Researcher: The target is a lytic transglycosylase from Rhodanobacter.

Target sequence: MPAMAVPALATIAPAPAIEPTVSSAARPGAAETDRSLLSDVSTMDLMMPIEEPDLDITSRQSLWSEIGKASGVDPLLLYSVALVESKALYPDGRVAPTPWLFRVNDHLVRGDRHDVQLAMAAASQFGSPVQDVGIMQVYYPMHRDAVRDPLTLLNPRTNITVAAKILHDGMHQTRDRVLGVGYYHSHTPTLARDYGTAVLTVYQRLNALHRKPGRGQVRAR

Starting minibinder: MKIYFFRKFKGFKNEDERIMWNALNDVFVERAEKGIKSSPEEFIKELDDAEKRAEKKIKKRRRKKR

Structure prediction before any mutation:
Amino acid sequence: MPAMAVPALATIAPAPAIEPTVSSAARPGAAETDRSLLSDVSTMDLMMPIEEPDLDITSRQSLWSEIGKASGVDPLLLYSVALVESKALYPDGRVAPTPWLFRVNDHLVRGDRHDVQLAMAAASQFGSPVQDVGIMQVYYPMHRDAVRDPLTLLNPRTNITVAAKILHDGMHQTRDRVLGVGYYHSHTPTLARDYGTAVLTVYQRLNALHRKPGRGQVRAR
Amino acid sequence: MKIYFFRKFKGFKNEDERIMWNALNDVFVERAEKGIKSSPEEFIKELDDAEKRAEKKIKKRRRKKR
Repeated sequence: MPAMAVPALATIAPAPAIEPTVSSAARPGAAETDRSLLSDVSTMDLMMPIEEPDLDITSRQSLWSEIGKASGVDPLLLYSVALVESKALYPDGRVAPTPWLFRVNDHLVRGDRHDVQLAMAAASQFGSPVQDVGIMQVYYPMHRDAVRDPLTLLNPRTNITVAAKILHDGMHQTRDRVLGVGYYHSHTPTLARDYGTAVLTVYQRLNALHRKPGRGQVRAR
Repeated sequence: MKIYFFRKFKGFKNEDERIMWNALNDVFVERAEKGIKSSPEEFIKELDDAEKRAEKKIKKRRRKKR
């Protein structure tokens, strides 16, 4: 149904013509400033106009390949973590990881891009405790010093870049590949082993499919 | 545009849950890697079939462990 009633200020929050008891509400300049700011940061700017990155795992120039190479992490492994964390079914029947989810105050918020970006902006504005964010489900509180606005962490490039470092560092803490991958999720050994097993199972299947014998041909879809 | 979300991974309580999870994820991973597109009904059928296969595998393992 309709997402949310836009507050009087969001789209166009003209100062109330007359609200004498609330000192800030009666300021005409403030209302014009608010409208001007909204106009200046129009829909495109507020939607973080990051060009739609190539999130197709089969693409040589995908964001997974770019970030994986830069971070020293296998792109298929990065994608495997993303699938475990945020896989979704799209309207066209495609299964893929999605950026459009986060947890706040223990509640999972998910939807399309517009609704999730709006919900995140609201959570950030009100100081609500944002937790796991985006395509890799990065735990925002551990990164508040590096990412001041959790809305930025919804951005797939930022999200995957942070996640790749976390995964890389965890994998280098041990020679046990299962535990090392599992450290992305938890340093509690039992939880890490479960998670690492889950991710590596996905990874093994992705590798098998990627190597073909039919991988050299473009599939018509 | 409506996106359907799946439950987040929460670990495995036992080997049966792992077997079931793996079977369902085979469907997800193949669709993701191959770019398969189909009706929601066909997708649900694939998941149902995978679940049935996993249930058979679980029952077989339980009998062996007895």

Modeller: All structures and binding changes here are computational predictions, not measurements.

Researcher: What does F5Y do in the binder's strand?

Modeller: It ranks level with the start, which remains our template, the best design so far. Both rings lie against target Thr98, Leu101 and Arg110. Tyrosine also meets target Ala88 and hydrogen-bonds to the Gly111 backbone, but the pose shifts and binder Lys8 loses target Gln137, possibly offsetting the gains.

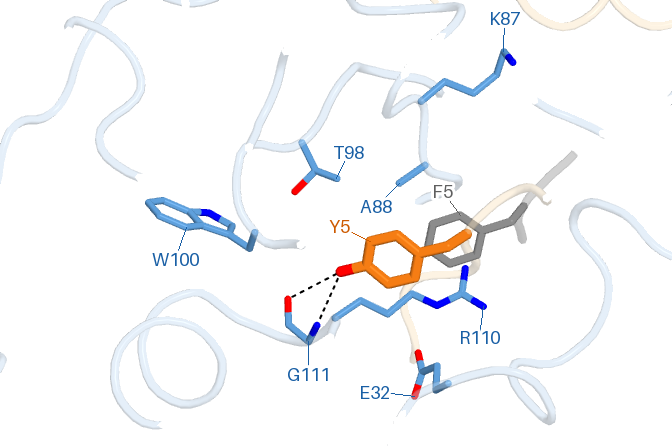
F5Y near target Thr98, Arg110 and Gly111, with the old side chain gray, the new one orange and target residues blue. The close-ups each come from a single predicted structure, whose polar contacts are dashed; the text goes by what most predictions agree on, which may be fewer bonds.

Researcher: And I44F, in the second helix?

Modeller: It ranks higher and becomes the template. Isoleucine has no stable partner, whereas the larger phenylalanine reaches target Leu89. The binder also repositions, its Ser38 forming backbone hydrogen bonds with target Asp92 and Gly93 while its Lys37 loses a salt bridge to Asp92. Both the packing and the new bonds may contribute.

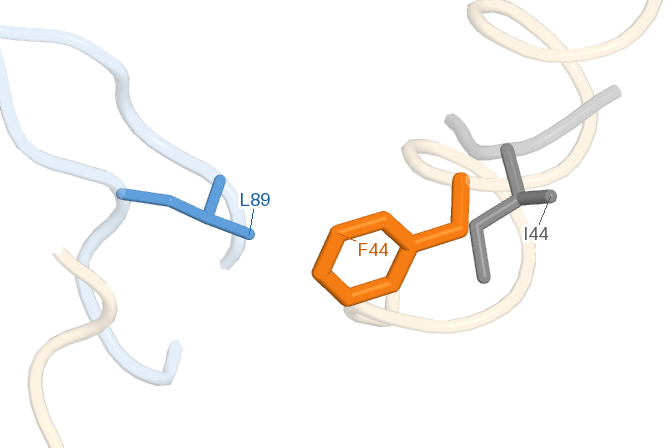
I44F beside target Leu89.

Researcher: What about F9N, in the loop after the strand?

Modeller: It underperforms badly in silico. Phenylalanine rests against target Asp194, Tyr195 and Ala198, while the asparagine variant cannot be placed reliably. A small polar amide probably cannot replace that broad hydrophobic surface.

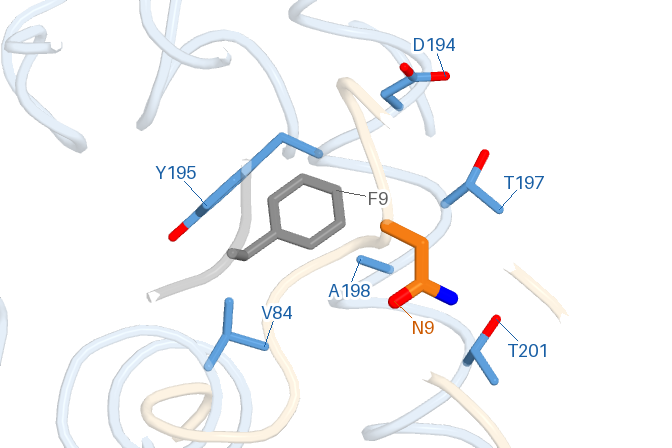
F9N overlaid on the earlier pose, near target Val84, Asp194, Tyr195 and Ala198.

Researcher: How does the neighbouring substitution K8F fare?

Modeller: It is expected to reduce affinity sharply. Lysine forms salt bridges with target Glu85 and Asp132 and a hydrogen bond with Gln137. Phenylalanine can supply neither kind of interaction, which may explain why no dependable binding arrangement emerges.

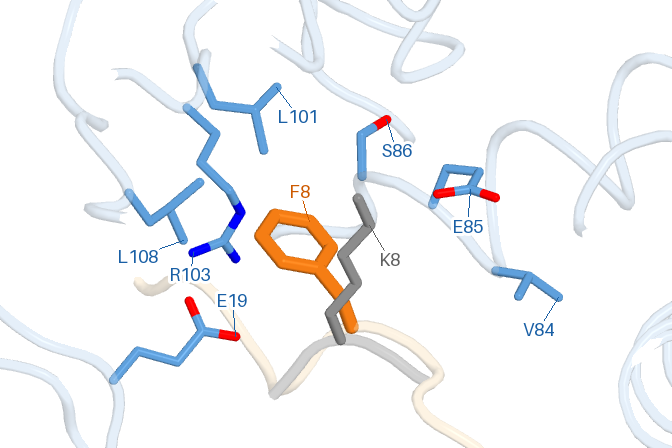
K8F near target Glu85, Leu101 and Arg103.

Researcher: And F12K, further along that loop?

Modeller: It ranks far lower, with an uncertain pose. In the template, binder Phe12 hydrogen-bonds through its backbone to target Asp194. Lysine could do that too, so this contact does not explain the drop.

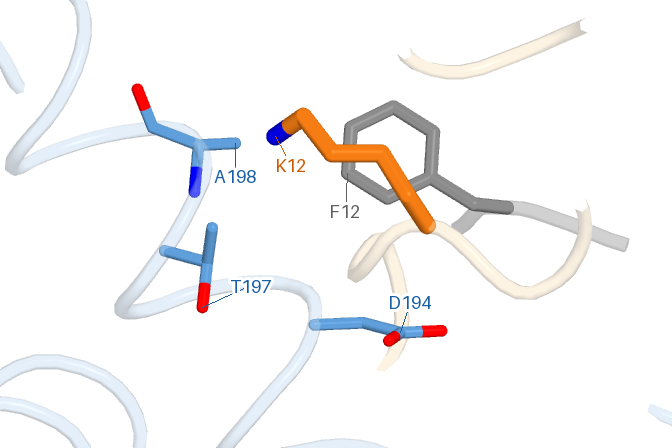
F12K overlaid on the earlier pose, near target Asp194, Thr197 and Ala198.

Researcher: What happens with F43W, in the second helix?

Modeller: Predicted affinity falls steeply. Phenylalanine fits against target Leu89 and Val95, but tryptophan yields no convincing placement. Its larger ring system may not fit there.

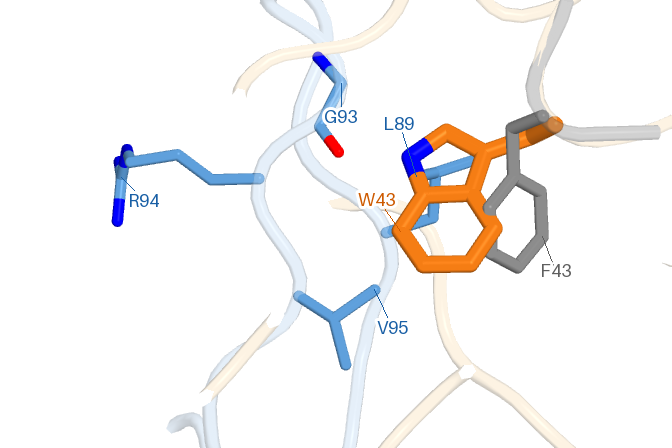
F43W overlaid on the earlier pose, near target Leu89 and Val95.

Researcher: What about K10T, back in the loop?

Modeller: It ranks far below the template. Lysine has no persistent target contact, yet threonine leaves the binder's position unresolved. The contacts offer no explanation, though a beta-branched residue might alter the loop's shape.

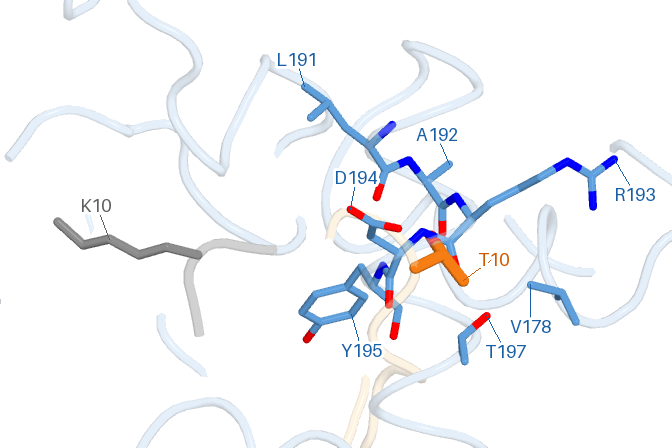
K10T overlaid on the earlier pose, near target Leu191, Asp194 and Tyr195.

Researcher: And A32I, in the first helix?

Modeller: It underperforms by a wide margin in silico. Alanine's methyl group nestles against target Leu83 and Val95, whereas isoleucine gives no reliable pose, suggesting little spare room. The template still carries only I44F.

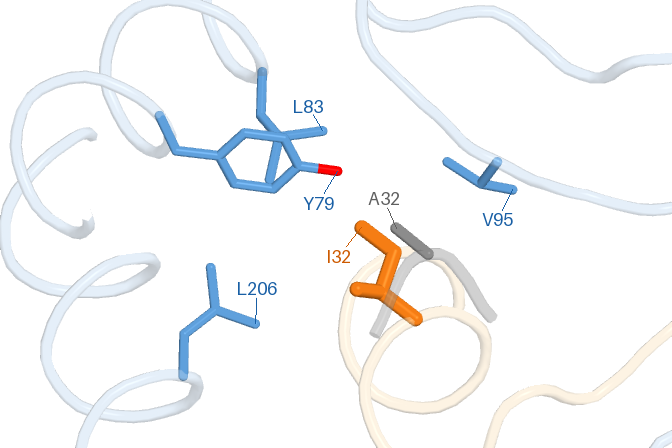
A32I among target Tyr79, Leu83, Val95 and Leu206.

Researcher: What does E33Y do, one position along?

Modeller: It is expected to enhance affinity greatly, and joins the template. Like glutamate, tyrosine contacts target Leu206 and Leu209 and hydrogen-bonds to His210, but it also reaches Ile57 and Thr58. An aromatic ring with a polar tip seems well suited to this largely hydrophobic patch.

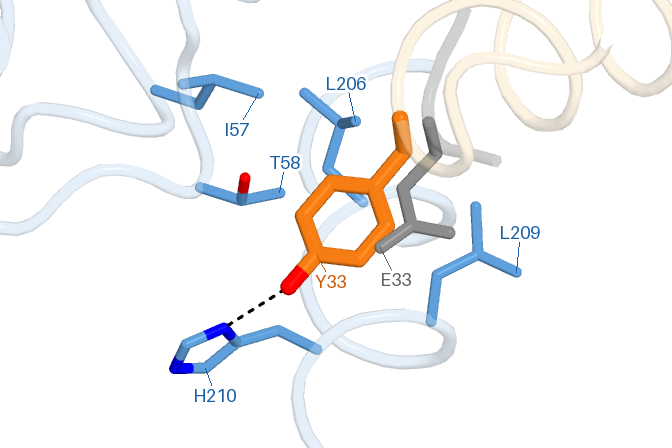
E33Y with target Ile57, Thr58, Leu206, Leu209 and His210.

Researcher: How does the trial of F12T, in the loop, turn out?

Modeller: It ranks much lower. Phenylalanine leans on target Asp194 and bonds to it through the backbone, while threonine only grazes it. The pose shifts, and despite some new contacts, binder Phe9 loses target Asp194 and Tyr195, and binder Trp21 loses target Ala198. The ring may help position those neighbours.

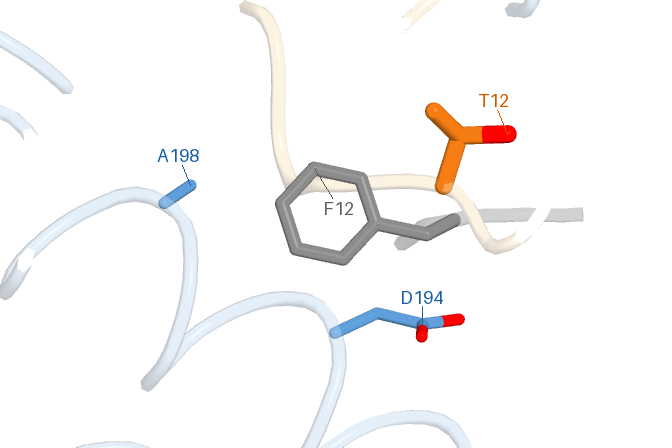
F12T near target Asp194 and Ala198.

Researcher: And F44V, in the second helix?

Modeller: Valine underperforms in silico, so binder Phe44 stays. In this comparison both residues merely brush target Leu9, and the pose shifts, so local contacts leave the loss unexplained. Phenylalanine outranks both isoleucine and valine, hinting that size or ring shape matters.

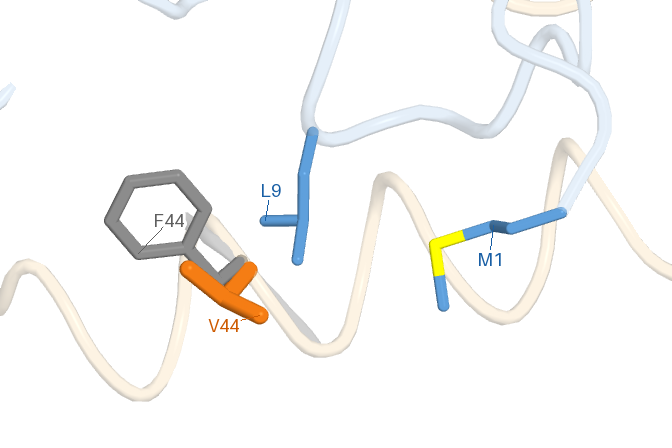
F44V near target Met1 and Leu9.

Researcher: What about D48I, a turn further on?

Modeller: The ranking is essentially unchanged, and the template stands. Aspartate skims target Val6 and isoleucine has no lasting partner, consistent with a peripheral position.

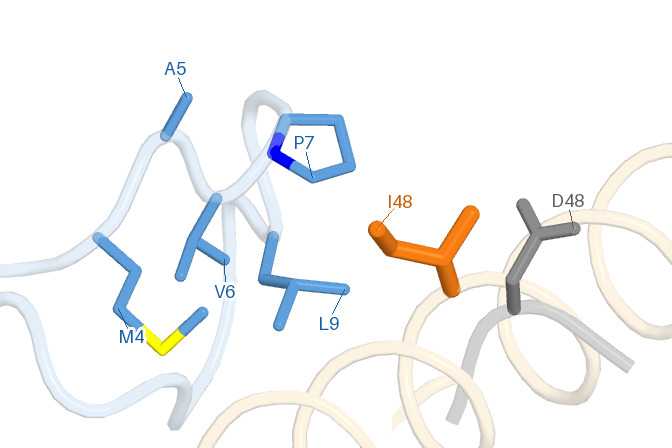
D48I near target Val6, Pro7 and Leu9.

Researcher: And N22D, in the first helix?

Modeller: It performs comparably in silico and is not kept. Either side chain makes only glancing contact with target Thr201, and the added charge gains no partner.

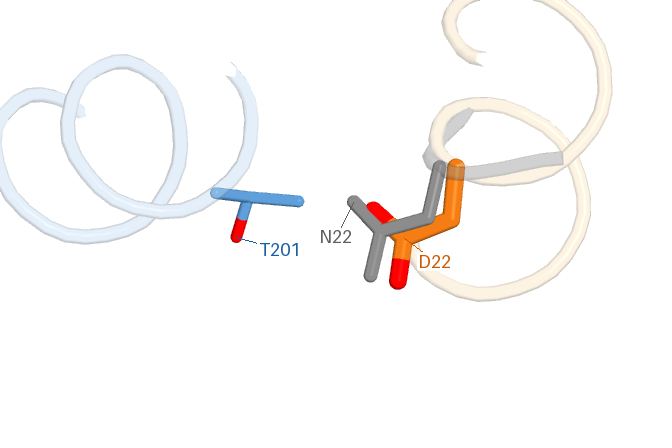
N22D beside target Thr201.

Researcher: How does N25S fare in the same helix?

Modeller: It outperforms the template in silico and is carried forward. Asparagine lightly touches target Lys87, while serine lightly touches Thr201 and Val202. Elsewhere, binder Phe12 gains packing against target Thr197 and Ala198, and binder Arg18 against Thr197. The benefit may be indirect, with a smaller residue letting others settle closer.

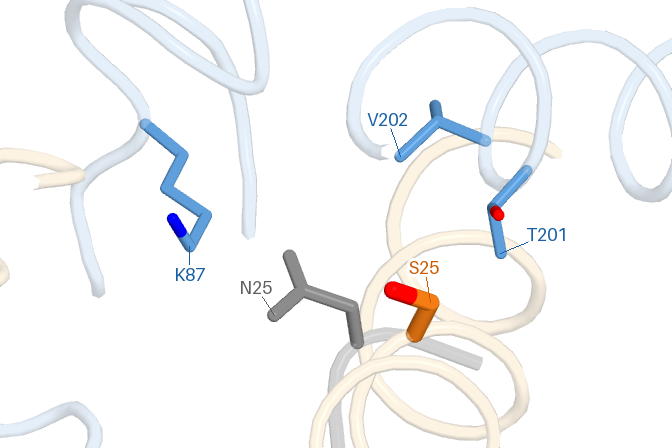
N25S near target Lys87, Thr201 and Val202.

Researcher: What does the loop substitution F12R do?

Modeller: It is expected to reduce affinity. Arginine keeps the backbone bond to target Asp194 and the contact with Ala198, and adds a salt bridge to Asp194, but loses packing against Asp194 and Thr197. As the pose moves, binder Lys8 loses its salt bridge to target Asp132, and binder Phe6 and Phe9 lose some packing. The new charge pair apparently cannot compensate.

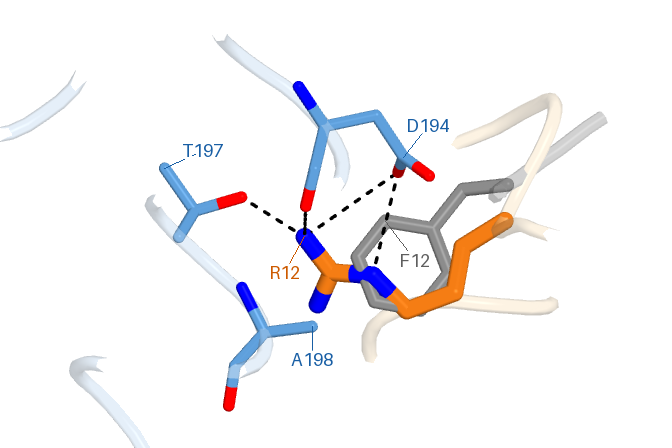
F12R near target Asp194, Thr197 and Ala198, with the old binder overlaid on the new pose.

Researcher: And K34R, in the first helix?

Modeller: It ranks about the same, so lysine stays. Both are positively charged and only skirt target Leu209 and Arg215. The pose shifts, but arginine adds just a faint contact with target Pro213.

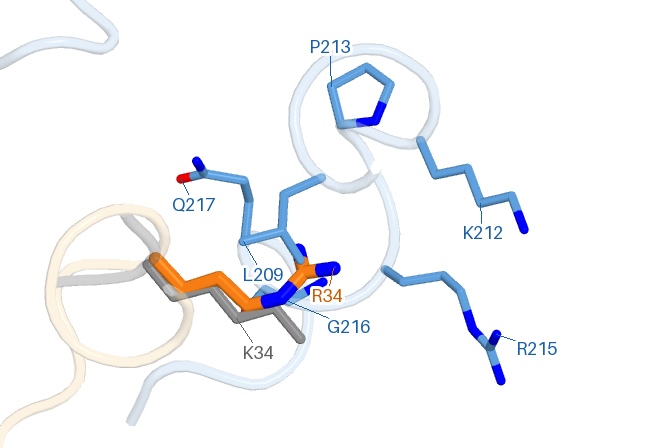
K34R near target Leu209, Pro213 and Arg215.

Researcher: What about E51V, in the second helix?

Modeller: Predicted affinity hardly changes, and the template is retained. Glutamate has no consistent contact, and valine scarcely reaches target Ala8. In the shifted pose, binder Arg18 loses target Thr197.

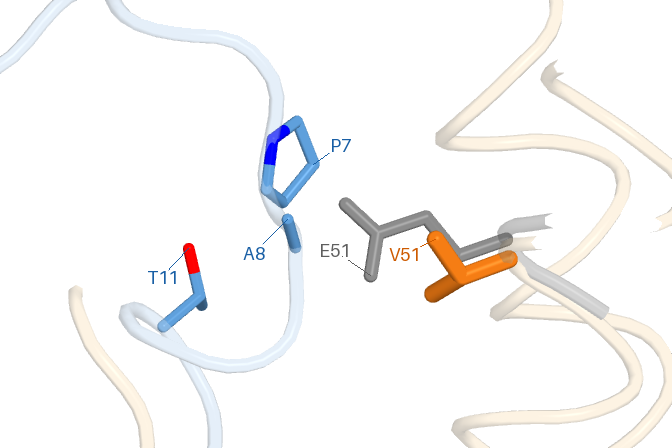
E51V near target Pro7, Ala8 and Thr11.

Researcher: Which design ranks highest overall?

Modeller: The one combining I44F, E33Y and N25S, which ranks far above the start.

Its sequence is: MKIYFFRKFKGFKNEDERIMWNALSDVFVERAYKGIKSSPEEFFKELDDAEKRAEKKIKKRRRKKR

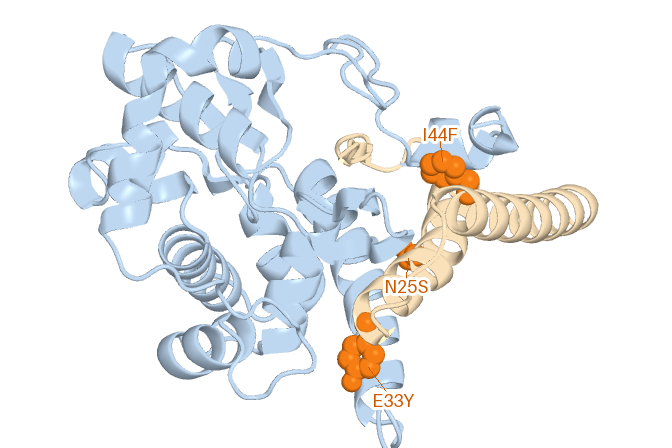
The final complex, with the target pale blue, the binder pale orange and the side chains from N25S, E33Y and I44F as orange spheres.

Researcher: What does this target want from a binder?

Modeller: The predictions favor broad hydrophobic packing supported by well-placed polar bonds. Binder Phe9, Phe12, Trp21 and Val29 cover the target helix from Asp194 to Leu206. Binder Tyr33 extends that surface while hydrogen-bonding to target His210. Binder Phe6, Phe43 and Phe44 gather around target Leu89, and backbone bonds join binder Tyr4 to that leucine and binder Ser38 to target Asp92 and Gly93.

On the binder, they also favor a positive Lys8 facing target Asp132, small side chains at positions 25 and 32, and keeping Lys10. They argue against polar replacements for Phe9 or Phe12, an aromatic ring at position 8, extra bulk at 32 or 43, and a smaller branched residue at 44. The substitutions tried at 5, 22, 34, 48 and 51 make little predicted difference.